User: A phenylalanine on a target loop stands out in this mostly helical site. The target is a lumazine-binding domain-containing protein from Morganella morganii, and the binder is a 64-residue minibinder.

Target sequence: MDATKNKDVFFETSIQLHQEIDAFSLPIHWGMLIAKKPFFAEVARIIGRQARLNDAFTFSQVFRRMSMLYGETQATSRALSAVLRTMAELGVIDRSNKPTSYSVVPMQEKVSNHIANWLTTAAMISLNKVSISIDEVLADQVFFPFQIDINLNTLDASTFEYLQQGNSIVVFKRNLYS

Starting binder: DDDDDDDDFIEKFAKLFSQKLKKKKKPTKIELFALALFKAIFSDDDGFDEIVDKAFNLLKKLLR

Backbone model:
């Protein structure tokens, strides 16, 4: 399987999805960001996991975990600050009166089936995976700003194949070459 | 006929997004920021801080 070709198809599909909406869709832009920028995706996962415990978090809490992955450097600090500013400008988090404290904005946007299937591919790209279980997608905290729902009935058969492995359903990107 | 890569499709996405925003009478600041961010993101080797700096510079121009 050509991982570069699958990534090209993912970005090409974003154009078709964008044609289906009026002007702006946070889930589409979010999928583009997590697929293109691994640093952004990891920050999103940290924030999403923290939000399950408490809707507030600090720069230091996120920086500690990102430093374990990328090093405790000024470059990591500047990149994290830029990601948090980006998320605030997109309306996903709020800054408190304190400059190092943030909260997750409660969002109730549900994504369409087309976008949910496309975001499943975005998660696979961000994790560098050729397959993923439906349960793993639904639990992936990278999607904390919105609600994803995917199941066998809504799975895009032109994009995915699946296998049942015990109690779980594992999806694979279809090979675009036969 | 250049090599296909993410930047070609991302540039096409940004063009479509820009065209849709031009048809809108009152694009929001979020929409304009998202456009600026997306125009800056196709440089693969930039650190995320550099991408965001470019995006905010573009946003200033769009808000004029």
């Amino acid at each position: 399987m050509d991982a570069t070709k699958n990534k090209d198809v993912f970005f090409e599909t974003s154009i078709q999805l964008h044609q289906e909406i009026d002007a702006f869709s946070l889930p589409i832009h979010w999928g583009m960001l997590i697929a293109k920028k691994p640093f952004f995706a990891e920050v999103a996962r940290i924030i999403g996991r923290q939000a399950r415990l408490n809707d507030a978090f600090t720069f230091s809490q996120v920086f500690r975990r990102m430093s374990m992955l990328y090093g405790e450097t000024q470059a990591t600090s500047r990149a994290l600050s830029a990601v948090l500013r980006t998320m605030a400008e997109l309306g996903v988090i709020d800054r408190s009166n304190k400059p190092t404290s943030y909260s997750v904005v409660p969002m109730q946007e549900k994504v369409s089936n087309h976008i949910a299937n496309w975001l499943t591919t975005a998660a696979m790209i961000s994790l560098n995976k050729v397959s993923i279980s439906i349960d793993e997608v639904l639990a992936d905290q990278v999607f904390f700003p919105f609600q994803i729902d995917i199941n066998l009935n809504t799975l895009d058969a032109s994009t995915f194949e699946y296998l049942q492995q015990g109690n779980s359903i594992v999806v694979f990107k279809r090979n675009l070459y036969s | 006929d250049d090599d296909d890569d993410d930047d070609d499709f991302i540039e096409k996405f940004a063009k479509l997004f820009s065209q849709k925003l031009k048809k809108k009478k009152k694009p929001t600041k979020i929409e304009l920021f998202a456009l600026a961010l997306f125009k800056a993101i196709f440089s693969d080797d930039d650190g995320f801080d550099e991408i965001v700096d470019k995006a905010f510079n573009l946003l200033k121009k769009l808000l004029r």

How do they meet?

Model: That residue, the target's Phe24, lies against the binder's first and second helices. The first helix also runs along target Phe11, Ile15 and His18, while the third faces the stretch from Arg78 to Glu89. All structures and effects on binding here come from calculation, not experiment.

User: What do Phe9Asn, Phe13Leu and Val52Trp do to the starting binder?

Model: They are predicted to weaken binding greatly. Binder Phe13 nestles among target Ser14, Ile15, His18, Ile28, His29 and Met32, whereas leucine reaches only Ile15 and His18. Asn9 gives up target Asp8 and Glu12, and Trp52 spreads onto Arg85, Thr86 and Glu89. Underfilling the Phe13 pocket is a plausible cause, but the mutations are not separated.

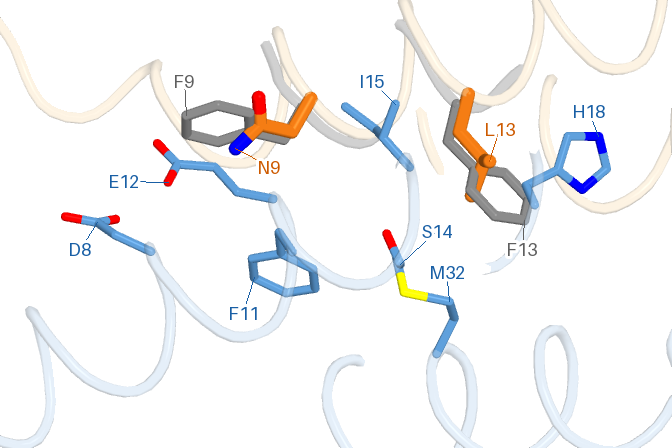
Phe13Leu and Phe9Asn near target Phe11, Ile15, His18 and Met32, with old side chains gray, new ones orange and target residues blue. In every panel, a dashed line is a polar contact in that particular model; only those that persist from model to model count as bonds in the text.

User: And Asp5Ile, near the start of the first helix?

Model: Predicted binding is unchanged. Isoleucine rests against target Asp8, which the aspartate only grazes, but this peripheral contact seems worth little.

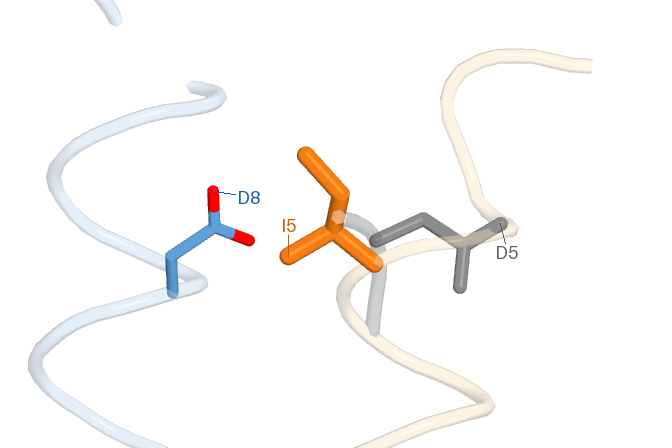
Asp5Ile beside target Asp8.

User: What about Phe9His?

Model: This variant is expected to bind about as well as the start. Histidine keeps the contacts with target Asp8, Phe11 and Glu12, so a more polar ring appears acceptable on this partly charged surface.

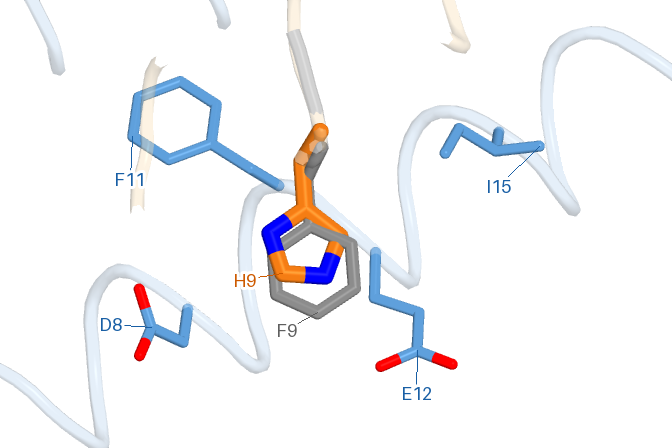
Phe9His with target Asp8, Phe11, Glu12 and Ile15.

User: How do Asp5Glu, Leu16Pro and Lys20Arg fare together?

Model: They are computed to be strongly unfavorable. Pro16 loses leucine's packing against target His18 and Gln19, and Glu5 puts a negative charge near Asp8. Arg20 retains the hydrogen bonds to the backbone of target His18 and Ile21. Proline lacks the amide hydrogen a helix needs, which makes it the likeliest culprit, though it is not tested alone.

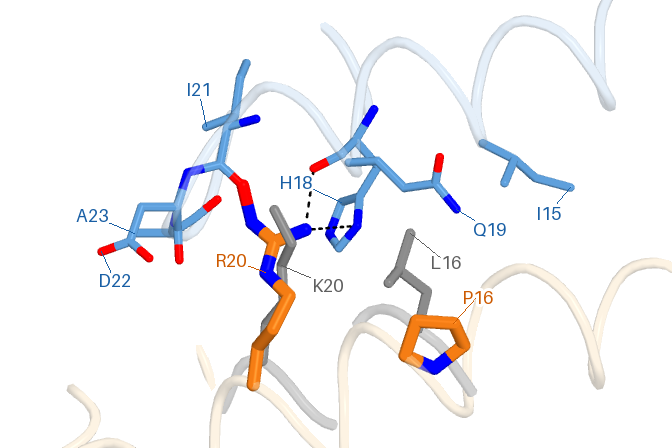
Lys20Arg and Leu16Pro near target His18, Gln19, Ile21 and Asp22.

User: What happens with Asp49Trp in the third helix?

Model: The variant is expected to be a much weaker binder. Tryptophan lies against target Arg78 and Ala82, but aspartate's salt bridge to Arg78 disappears. Losing that charge pair with nothing to replace it may be the cost, as may the ring's bulk.

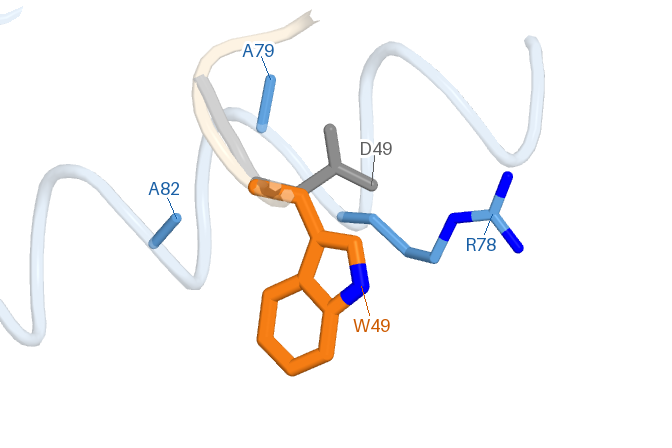
Asp49Trp with target Arg78, Ala79 and Ala82.

User: And Asp5Tyr with Ile10Tyr and Phe48Asn?

Model: Predicted binding is sharply reduced. Binder Phe48 sits among target Lys37, Phe40, Ala82 and Val83, while the small, polar asparagine touches only Ala79. Tyr10 trades contact with target Phe11 for hydrogen bonds to the backbone of Met32 and Lys36, and Tyr5 meets Thr4. Vacating the hydrophobic pocket at 48 probably hurts, although the tyrosines may share the blame.

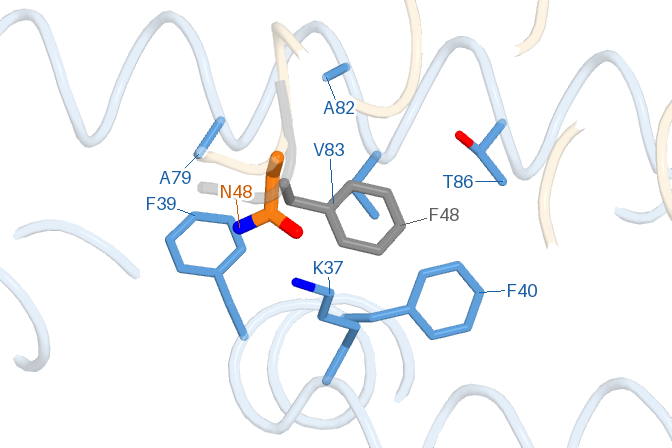
Phe48Asn amid target Lys37, Phe40, Ala79, Ala82 and Val83.

User: What does Glu31Trp do in the second helix?

Model: It is predicted to bind far worse. Glutamate lies against target Phe24, and tryptophan keeps that contact while adding Ala23. Farther away, binder Asp7 loses its salt bridge to target Lys36, hinting at a shifted fit. The local contacts do not explain the drop.

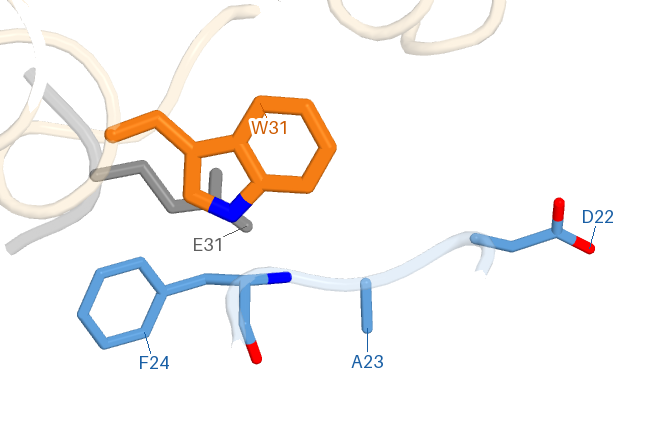
Glu31Trp beside target Asp22, Ala23 and Phe24.

User: How about Asp6Gly, Glu31Asp and Asp49Pro?

Model: Together they leave predicted binding about the same. Gly6 loses the salt bridge to target Lys7, and Asp31 only brushes Phe24. Pro49 contacts target Arg78, Ala79 and Ala82, while binder Glu50 takes over the salt bridge to Arg78. That handover may be why losing Asp49 is tolerated here.

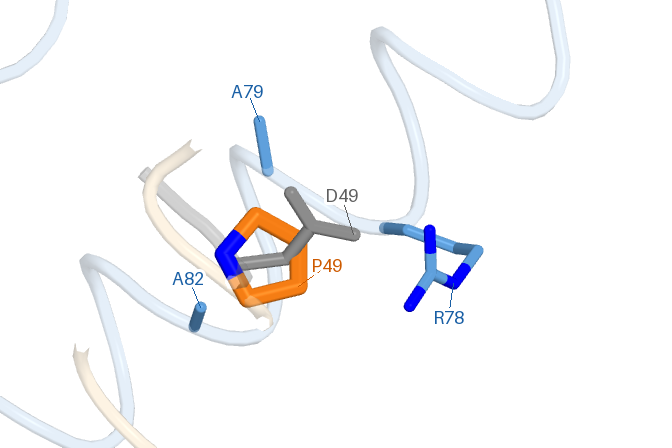
Asp49Pro with target Arg78, Ala79 and Ala82.

User: And Glu31Lys alone?

Model: It is computed to be highly unfavorable. The model cannot place this variant reliably, so what replaces glutamate's contact with target Phe24 is uncertain. The variants at 31 suggest a preference for an acidic side chain, though no charge partner is evident.

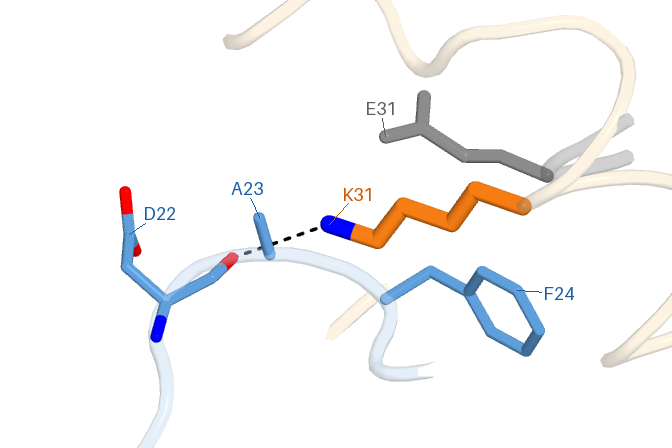
Glu31Lys near target Asp22, Ala23 and Phe24.

User: What comes of Asp5Ser, Lys20Glu and Phe48Met?

Model: No real change in binding is predicted. Ser5 hydrogen-bonds to target Asp8. Glu20 swaps lysine's backbone hydrogen bonds for a bond to His18, and sits near the like-charged Asp22. Met48 keeps the pocket occupied, touching target Lys37, Phe39, Ala79 and Val83. Gains and losses may cancel.

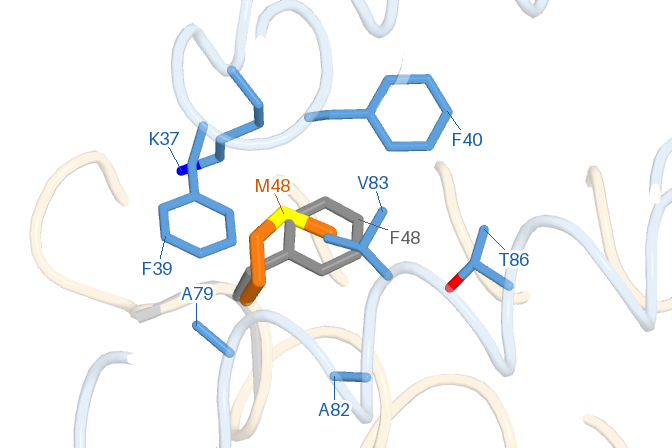
Phe48Met amid target Lys37, Phe39, Ala79 and Val83.

User: And Phe48Trp?

Model: This mutation is predicted to strengthen binding. Tryptophan keeps target Lys37, Phe40 and Val83, and gives up Ala82 while reaching Phe39 and Ala79. The larger ring probably fills the pocket more completely, burying more nonpolar surface. This becomes the best design so far, and Trp48 is carried forward.

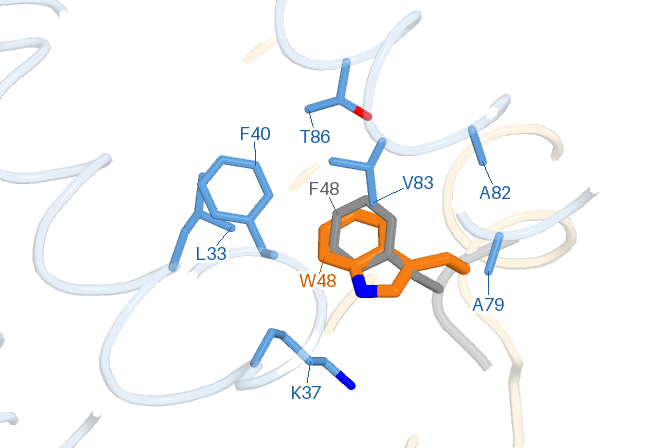
Phe48Trp amid target Lys37, Phe40, Ala79 and Val83.

User: With that in place, what does Phe9Leu do?

Model: Predicted binding stays level with the best design so far. Leucine loses target Ile15 but still covers Asp8, Phe11 and Glu12, so an aromatic ring seems unnecessary here. Phe9 stays.

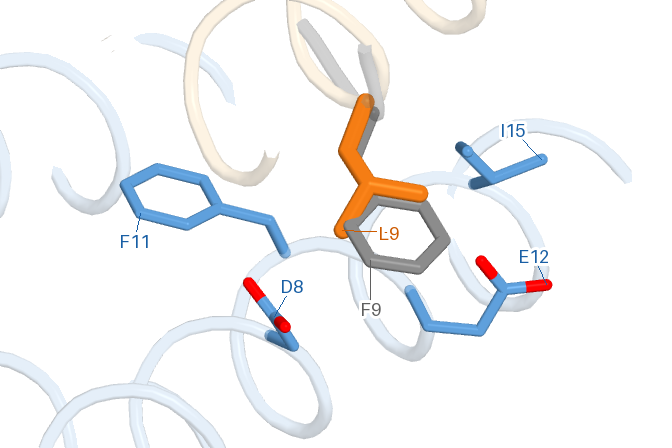
Phe9Leu with target Asp8, Phe11, Glu12 and Ile15.

User: What about Asp7Ser?

Model: It is computed to be neutral and is not kept. Serine hardly reaches target Lys36, so the salt bridge goes. Exposed charge pairs often contribute little because water competes for both partners, which may apply here.

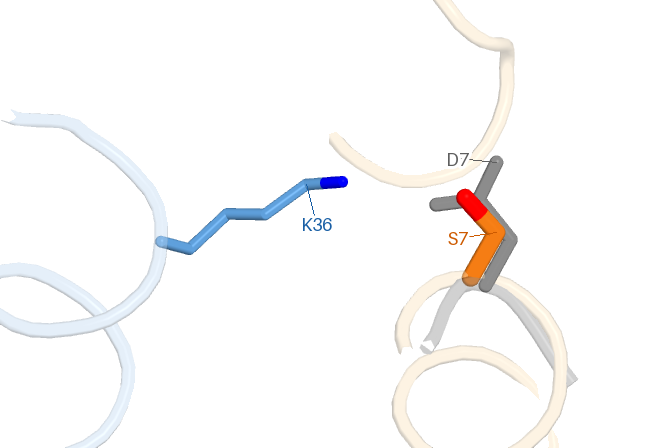
Asp7Ser beside target Lys36.

User: And Phe13Tyr, Ile30Arg and Asp53Asn?

Model: The variant is expected to be a weaker binder than the best design so far. Tyr13 hydrogen-bonds to target His18 and His29 but loses Ile28. Arg30 bonds to the backbone of Glu89 and Leu90 but leaves Phe24, and position 53 only skims Arg85 either way. The new polar bonds may not repay the lost hydrophobic packing, though no mutation is isolated.

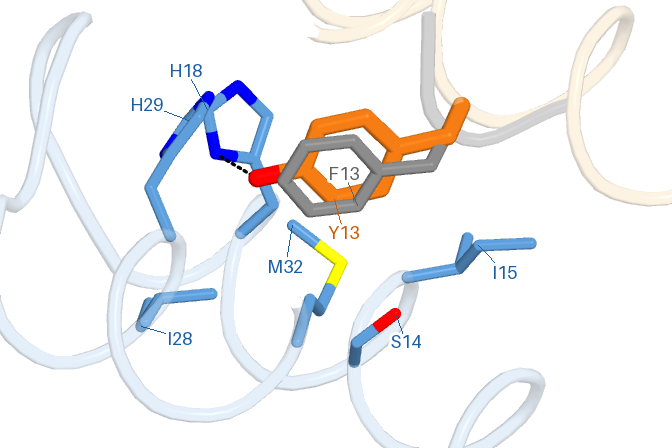
Phe13Tyr among target His18, Ile28, His29 and Met32.

User: How do Asp7Asn, Leu16Ala and Ala40Val fare?

Model: Predicted binding is improved. Asn7 hydrogen-bonds to target Lys36, and binder Asp6 gains a salt bridge to that lysine. Ala16 gives up most of leucine's contact with target His18 and Gln19, and position 40 has no lasting target contact before or after. These contacts do not clearly explain the gain, and no single mutation can be credited. All three join Trp48 in the best design so far.

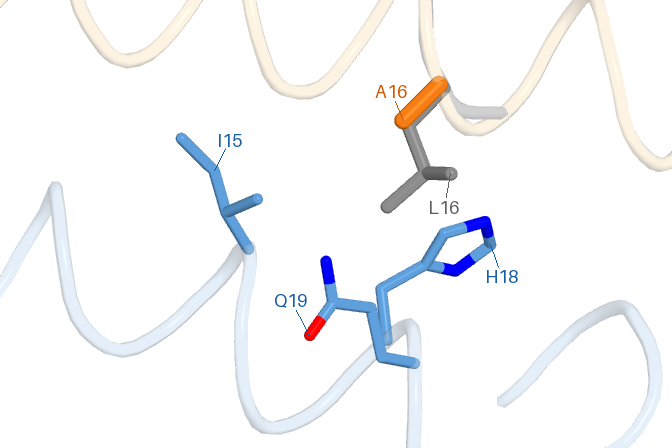
Leu16Ala near target Ile15, His18 and Gln19.

User: What do Lys12Glu, Leu21Arg and Ile30Ser do on that background?

Model: They are predicted to weaken binding severely. Glu12 largely lets go of target Ile15, and Arg21 loses leucine's faint contact with Ala23. Ser30 hydrogen-bonds to the backbone of Glu89 but abandons Phe24 and Leu90. Both variants with a polar residue at 30 lose ground, suggesting that isoleucine's packing matters, though each carries other mutations.

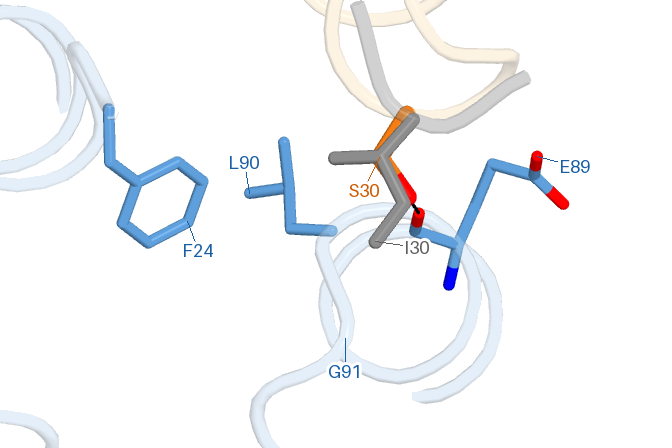
Ile30Ser with target Phe24, Glu89 and Leu90.

User: Which design comes out best overall?

Model: The one carrying Asp7Asn, Leu16Ala, Ala40Val and Phe48Trp. It is predicted to bind better than the start, and its interface is modelled with confidence.

Final binder: DDDDDDNDFIEKFAKAFSQKLKKKKKPTKIELFALALFKVIFSDDDGWDEIVDKAFNLLKKLLR

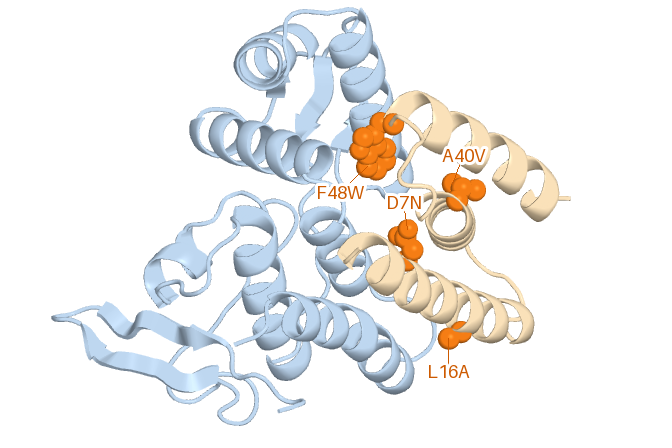
The final complex, with the target pale blue, the binder pale orange and side chains that differ from the start as orange spheres.

User: So what does this target want from a binder?

Model: The predictions favor well-filled hydrophobic patches. The clearest case is binder position 48, where tryptophan suits the pocket lined by target Lys37, Phe39, Phe40, Ala79 and Val83. Combined mutations also point to phenylalanine at 13, between target Ile15, His18 and Met32, and isoleucine at 30, bridging Phe24 and Leu90. Binder Phe17, Phe33, Phe38 and Phe56 add further packing but are never varied.

Among polar features, the predictions favor an acidic residue at 31 and an acidic partner for target Arg78 at 49 or 50. Positions 5, 7 and 9 accept varied side chains, and alanine suffices at 16. They argue against tryptophan at 31 or 49 and lysine at 31 and, less directly, against proline in the middle of the first helix or trading hydrophobic packing at 13, 30 or 48 for smaller or more polar side chains.